Q: A phenylalanine on a strand, with tyrosines for neighbors, marks this site on a nuclear transport factor 2 family protein from Sphingobacteriaceae.

The target is: MDAAVTTYIDALNYGKIKGLSAVLDQDLKFTVSQGQTILNYNKTQMIESLKAQENIVQNCKTDYTMIESNPGQAIAKVTMKYDGFSKVNFVTLSNTSKGWKITNISSSYN

The starting nanobody is: EVQLVESGGGLVQAGGSLRLSCVASGIISDSNFLAWYRQPPGNERDWVATIYKKYITYADSVKGRFTVSRDNAKNTLYLQMNSLEPEDTATYYCWDDFRLIWGQGTLVTVSS

Structure prediction before any mutation:
């Protein structure tokens, strides 16, 4: 499960999208909240957006912590720290027959 | 579908100034995470500046020379570029992090 989260972080920070599709579930839900507005994206839309950022390095420092973990499911909090604010991603993972897959991502700004 | 359109690029002599505009076809507000990037000829796209609420940050290479601002009533992000150097030659792009969209870019050429 750490490998799936690290693959996602590399895509966010460095535009390194190689291997990202393999750690995302086919039915991924990616939700972004800003103020009182919510936008939803599917796996294809997320990958296409990140391809447009390929090899672009973000101006943030990123860490993560596992806030829930059991043999079948985990939740990671991935924090992208900018100067004065953060982008926070809650990442839900499920253990499948093909390994750990990311099933949901909820992103917001604070 | 929201679009971003940059304008204001052109040819300018070193030491000169330009103001770039990025007009959004949808509403932008203080809660939008917006950024400027640039792509020098033959190179990767590099970060220039970010604006989110009151927080504004700049790449070291442009600090003190470039200023970001926005006019929410006009749905417009600005980049004021002063004391331009030939190294500032690039196509400049705006980025909306919430909508995951780029503008089409505007070319800035700085001659020595």
């Amino acid at each position: 499960m750490d490998a799936a989260v690290t693959t996602y972080i590399d895509a966010l920070n460095y535009g390194k999208i190689k291997g990202l599709s393999a750690v995302l579930d086919q039915d991924l839900k990616f939700t972004v909240s800003q103020g009182q507005t919510i936008l939803n994206y599917n796996k294809t839309q997320m990958i296409e957006s990140l391809k447009a950022q390929e090899n672009i390095v973000q101006n943030c420092k990123t860490d993560y912590t596992m806030i829930e973990s059991n043999p079948g499911q985990a939740i990671a909090k991935v924090t992208m720290k900018y100067d004065g604010f953060s982008k926070v991603n809650f990442v839900t993972l499920s253990n499948t027959s093909k390994g750990w897959k990311i099933t949901n991502i909820s992103s917001s700004y604070n | 579908e929201v679009q971003l359109v940059e304008s204001g690029g052109g040819l300018v002599q070193a030491g000169g100034s330009l103001r770039l505009s990025c007009v959004a076809s949808g509403i932008i507000s203080d809660s939008n995470f917006l950024a400027w990037y640039r792509q020098p000829p033959g190179n990767e796209r590099d970060w220039v500046a970010t604006i989110y609420k009151k927080y504004i940050t700049y790449a070291d290479s442009v600090k003190g020379r470039f200023t970001v601002s926005r006019d929410n009533a006009k749905n417009t992000l600005y980049l004021q570029m002063n004391s331009l150097e030939p190294e500032d030659t690039a196509t400049y792009y705006c980025w909306d992090d919430f909508r995951l969209i780029w503008g089409q870019g505007t070319l800035v050429t700085v001659s020595s």

How do they meet?

A: That phenylalanine is the target's F85, and the binder's F33, Y52 and Y55 gather around it. CDR3 reaches the target's Y41, K87 and Y109, while framework residues cover its I56 and N59. Numbering is sequential along each chain, not by an antibody scheme. All structures and changes in binding here are computed, not measured.

Q: What does L100M, in CDR3, do in the opening round?

A: It brings a large predicted gain and becomes the current lead. Leucine lies against the target's Y41 and S49, whereas methionine touches S49 and F30. The binder's W102 loses the target's Q53, but the longer, flexible side chain plausibly more than compensates by reaching the F30 ring.

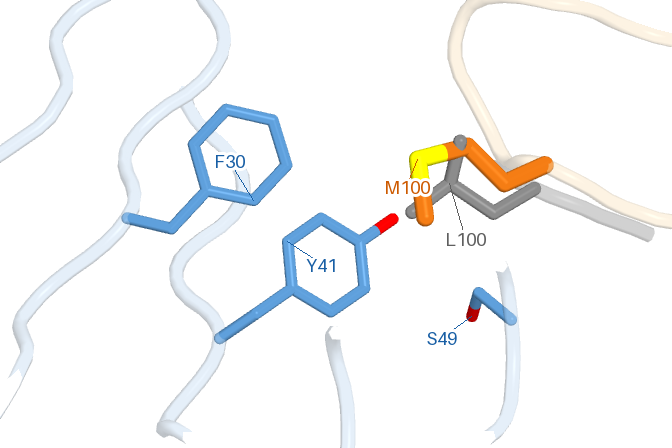
L100M is shown with the old side chain in gray, the new in orange, and target F30, Y41 and S49 in blue. Here and below, any dashes link polar atoms that lie close in one sampled model; some don't hold up in repeat predictions, and the text doesn't count them.

Q: And Y55H, in CDR2?

A: It is predicted to be tolerated, and the current lead stays. Histidine gives up tyrosine's contact with the target's F85 and adds a hydrogen bond to the backbone of neighboring G84, perhaps an even trade.

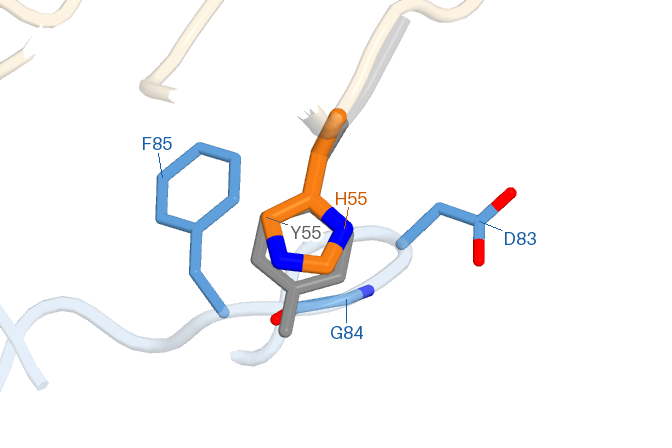
Y55H is shown beside target D83, G84 and F85.

Q: What about Y52F in CDR2 together with M100L?

A: The pair underperforms badly in silico and is dropped. F52 touches the target's Y109 as well as F85, while leucine trades the target's F30 for Y41, and the binder's W102 loses a hydrogen bond to the target's A52 backbone. Given the opening round, losing methionine is the likely cause.

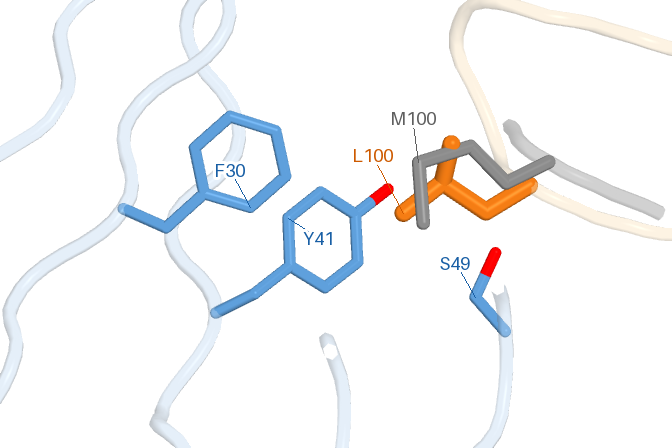
M100L is shown near target F30, Y41 and S49.

Q: How do S31D in CDR1 and T57S in CDR2 fare?

A: Together they are expected to help, and both join M100 in the current lead. D31 rests against the target's Q34 as serine does. T57 grazes the target's N59 and D83, and S57 only D83. These small differences do not explain the gain, and neither mutation can be credited alone.

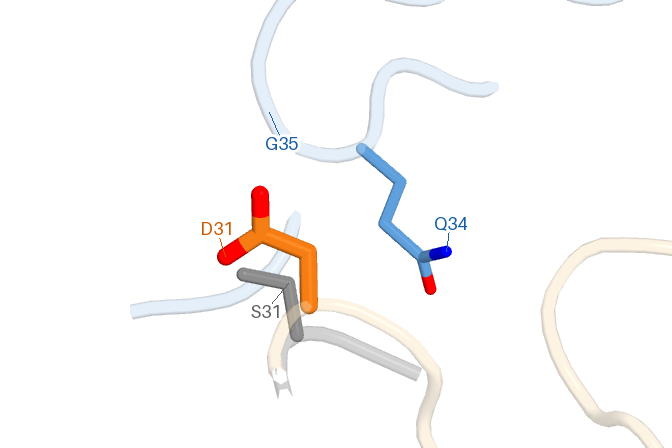
S31D is shown next to target Q34 and G35.

Q: What does Y52F do by itself?

A: It makes no appreciable predicted difference, so tyrosine stays. Phenylalanine keeps the contact with the target's F85 and adds Y109, suggesting that the hydroxyl is dispensable.

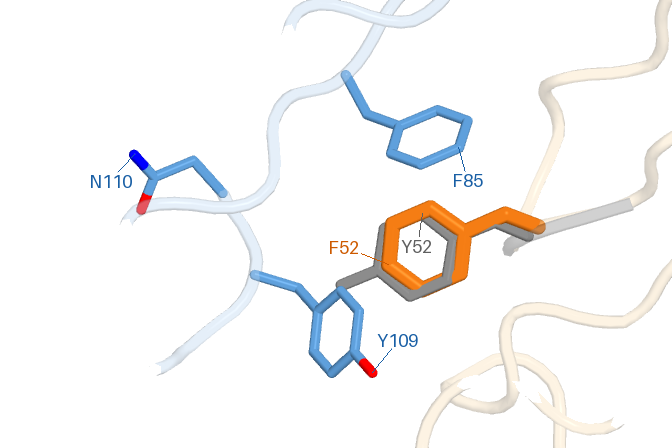
Y52F is shown with target F85, Y109 and N110.

Q: And Y52F combined with Y55F?

A: This comes out level with the current lead in silico and is not adopted. F52 again meets the target's F85 and Y109, and F55 covers its G84 and F85 just as tyrosine does. The rings seem to suffice at both positions.

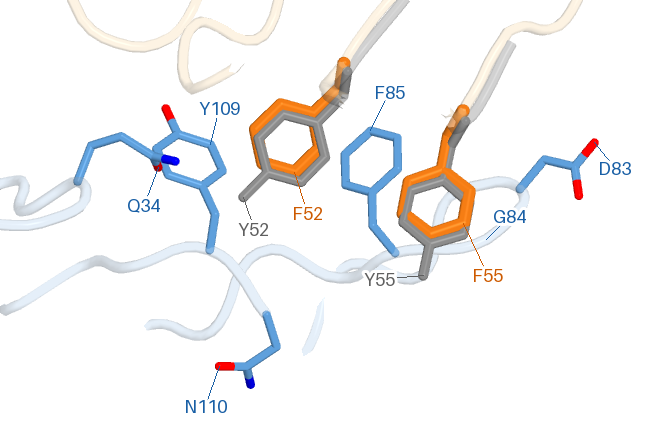
Y52F and Y55F are shown among target residues including G84, F85 and Y109.

Q: What happens with Y52I?

A: That is a predicted loss, so it is set aside. Isoleucine touches the target's F85 and Y109, the same partners phenylalanine finds. Shape may be the difference, since a branched side chain cannot offer a flat face to those rings.

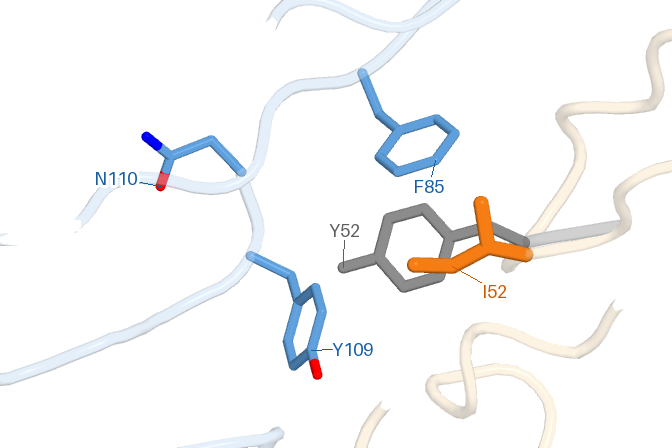
Y52I is shown beside target F85, Y109 and N110.

Q: How does the round with Y55M and M100L go?

A: It underperforms the current lead in silico. M55 preserves the contacts with the target's G84 and F85, while leucine keeps its Y41 and S49 but again misses F30. That fits the earlier preference for M100, though the effect of Y55M is not isolated.

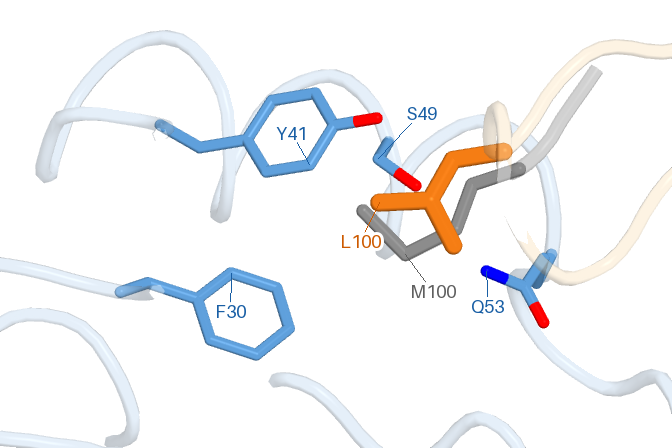
M100L is shown among target F30, Y41, S49 and Q53.

Q: What about F33Y, in CDR1?

A: It is expected to hurt, and F33 stays. Tyrosine still sits among the target's Y82, F85 and Y109, and its backbone gains a hydrogen bond to the target's Q34. The contacts do not explain the loss, though a hydroxyl may be costly to bury among these rings.

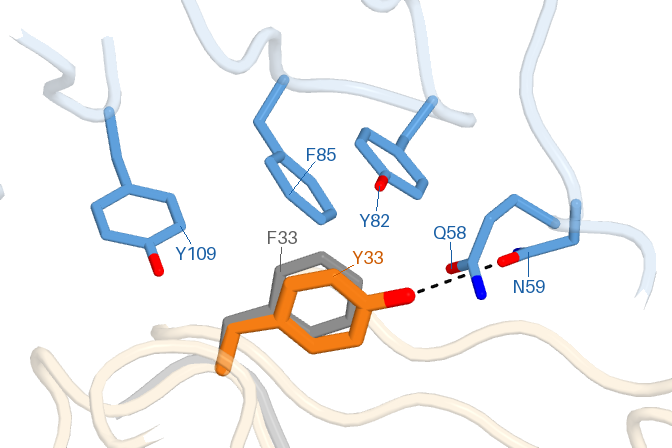
F33Y is shown with target Q58, N59, Y82, F85 and Y109.

Q: And S57R, in CDR2?

A: The predicted loss is large, so serine remains. Where serine only brushes the target's D83, arginine forms a salt bridge with it and a hydrogen bond to its backbone. The binder's Y55 also gains a hydrogen bond to the target's G84 backbone. These favorable-looking contacts leave the result unexplained; desolvating and immobilizing a long, charged side chain might cost more than they return.

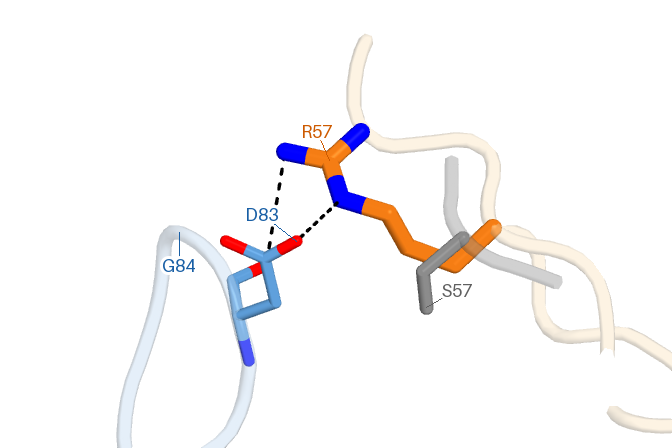
S57R is shown next to target D83 and G84.

Q: What does D97G do in CDR3?

A: It is predicted to be severely damaging and is discarded. Aspartate forms a salt bridge with the target's K87 and a hydrogen bond to its Y109. Glycine offers only a backbone hydrogen bond to Y109, and the binder's F98 loses its own. Removing the charge pair and loosening the loop probably both contribute.

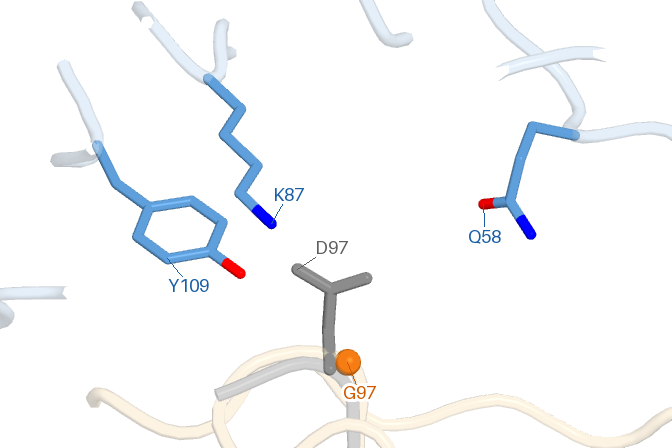
D97G is shown near target Q58, K87 and Y109.

Q: How does Y52H compare?

A: It is predicted to be tolerated, without displacing the current lead. Histidine leans on the target's F85 as tyrosine does, so even a smaller, more polar ring appears to serve.

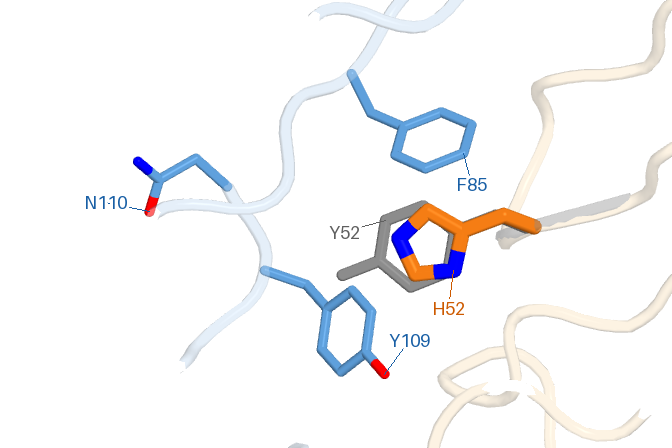
Y52H is shown with target F85, Y109 and N110.

Q: What about N32V with F33I, both in CDR1?

A: They bring a large predicted loss, and neither is kept. V32 sits closer against the target's Q34 than asparagine does, but I33 retains only the target's F85, losing Y82 and Y109. The binder's T50 also comes away from F85. This round alone cannot divide the blame.

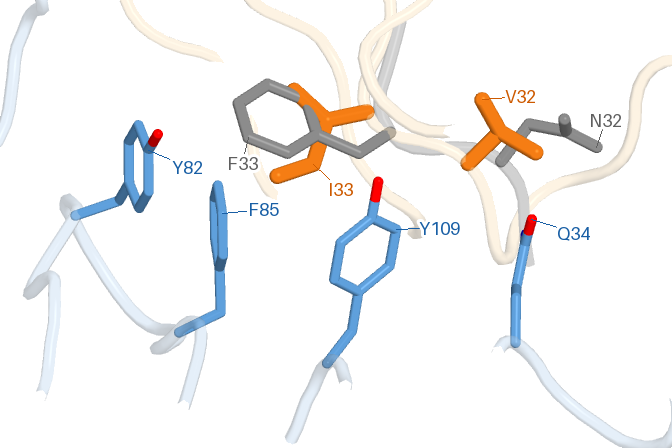
N32V and F33I are shown among target Q34, Y82, F85 and Y109.

Q: And F33I alone?

A: It too underperforms by a wide margin in silico, so N32V is not needed for a large loss. Isoleucine reaches the target's F85 and Y109 here but still misses Y82. Spanning this aromatic cluster seems to take a ring, and F33 stays.

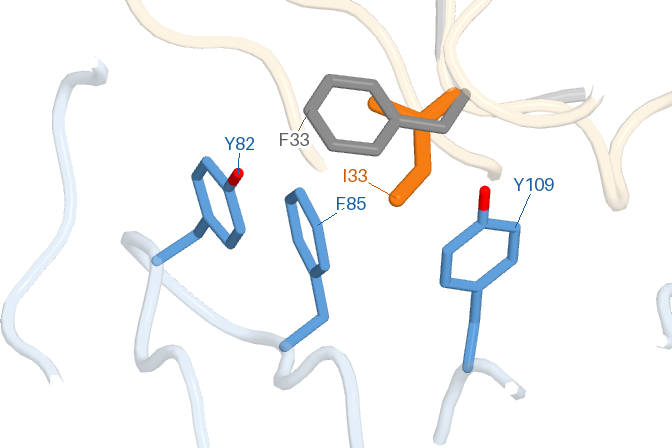
F33I is shown beside target Y82, F85 and Y109.

Q: What comes of Y52V?

A: It is expected to hurt greatly and is dropped. Valine still touches the target's F85, and the binder's N32 gains a hydrogen bond to the target's Q34, so no lost partner accounts for it. Valine probably fills a ring's space even less well than isoleucine.

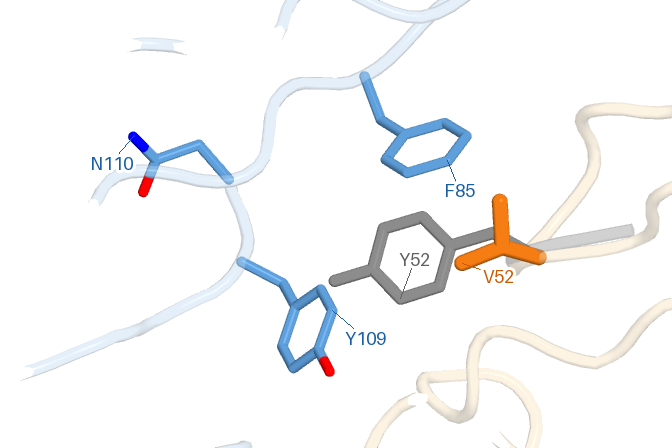
Y52V is shown near target F85, Y109 and N110.

Q: What does F98G do in CDR3?

A: It is predicted to be advantageous and enters the current lead. The ring's contacts with the target's V32, S33, Q34, T37 and L39 vanish, yet the backbone hydrogen bonds to its Y41 and Y109 persist, and the binder's D31 now reaches the target's G35. Lost packing does not explain a gain, but the ring may crowd this surface, or glycine may let the loop settle more comfortably.

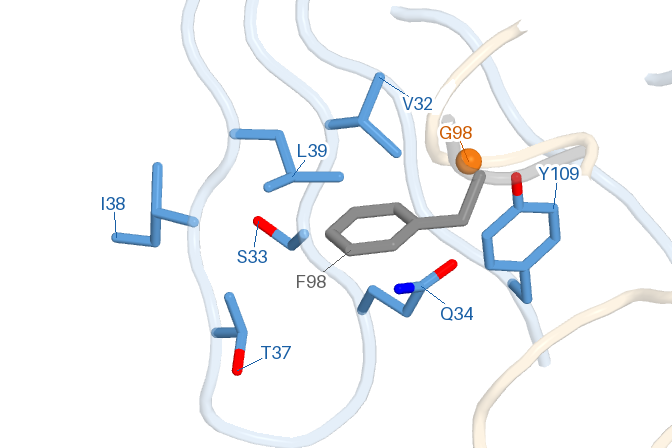
F98G is shown with target residues including V32, S33, Q34, T37 and L39.

Q: And F33G with Y52D?

A: The pair is predicted to be very damaging and is rejected. The original rings lie against the target's F85 and Y109, with F33 also touching its Y82. The mutant cannot be placed reliably, so its contacts are unknown. Stripping this aromatic patch is a plausible cause, though the mutations' shares cannot be separated.

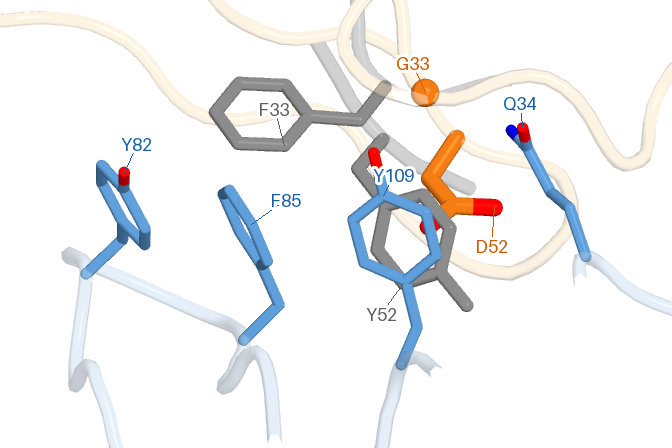
F33G and Y52D are shown with target Q34, Y82, F85 and Y109.

Q: Which design comes out best overall?

A: The one carrying S31D, T57S, F98G and L100M. It far outperforms the starting nanobody in silico, and its interface is predicted with confidence.

Its sequence is: EVQLVESGGGLVQAGGSLRLSCVASGIISDDNFLAWYRQPPGNERDWVATIYKKYISYADSVKGRFTVSRDNAKNTLYLQMNSLEPEDTATYYCWDDGRMIWGQGTLVTVSS

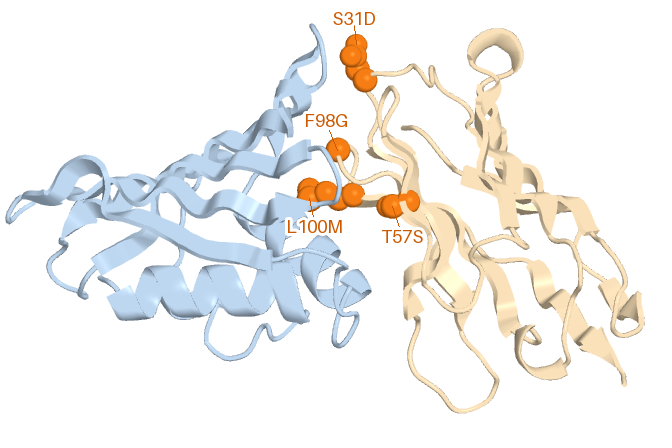
The final complex is shown with the target in pale blue, the binder in pale orange, and the side chains that differ from the start as orange spheres.

Q: So what does this target want from a binder?

A: The predictions favor rings against its aromatic cluster of Y82, F85 and Y109. That means phenylalanine at binder position 33, and tyrosine, phenylalanine or histidine at 52, with the same choices tolerated at 55. In CDR3 they favor aspartate at 97 to pair with the target's K87, methionine at 100 to reach its F30, and glycine over phenylalanine at 98, where the backbone does the hydrogen bonding. The binder's D31 and S57 are supported only as a pair.

They disfavor branched aliphatic side chains at 33 or 52, an added hydroxyl at 33, arginine at 57, glycine at 97 and leucine at 100. On this surface, the predictions appear to reward a side chain's fit more than the extra contacts it makes.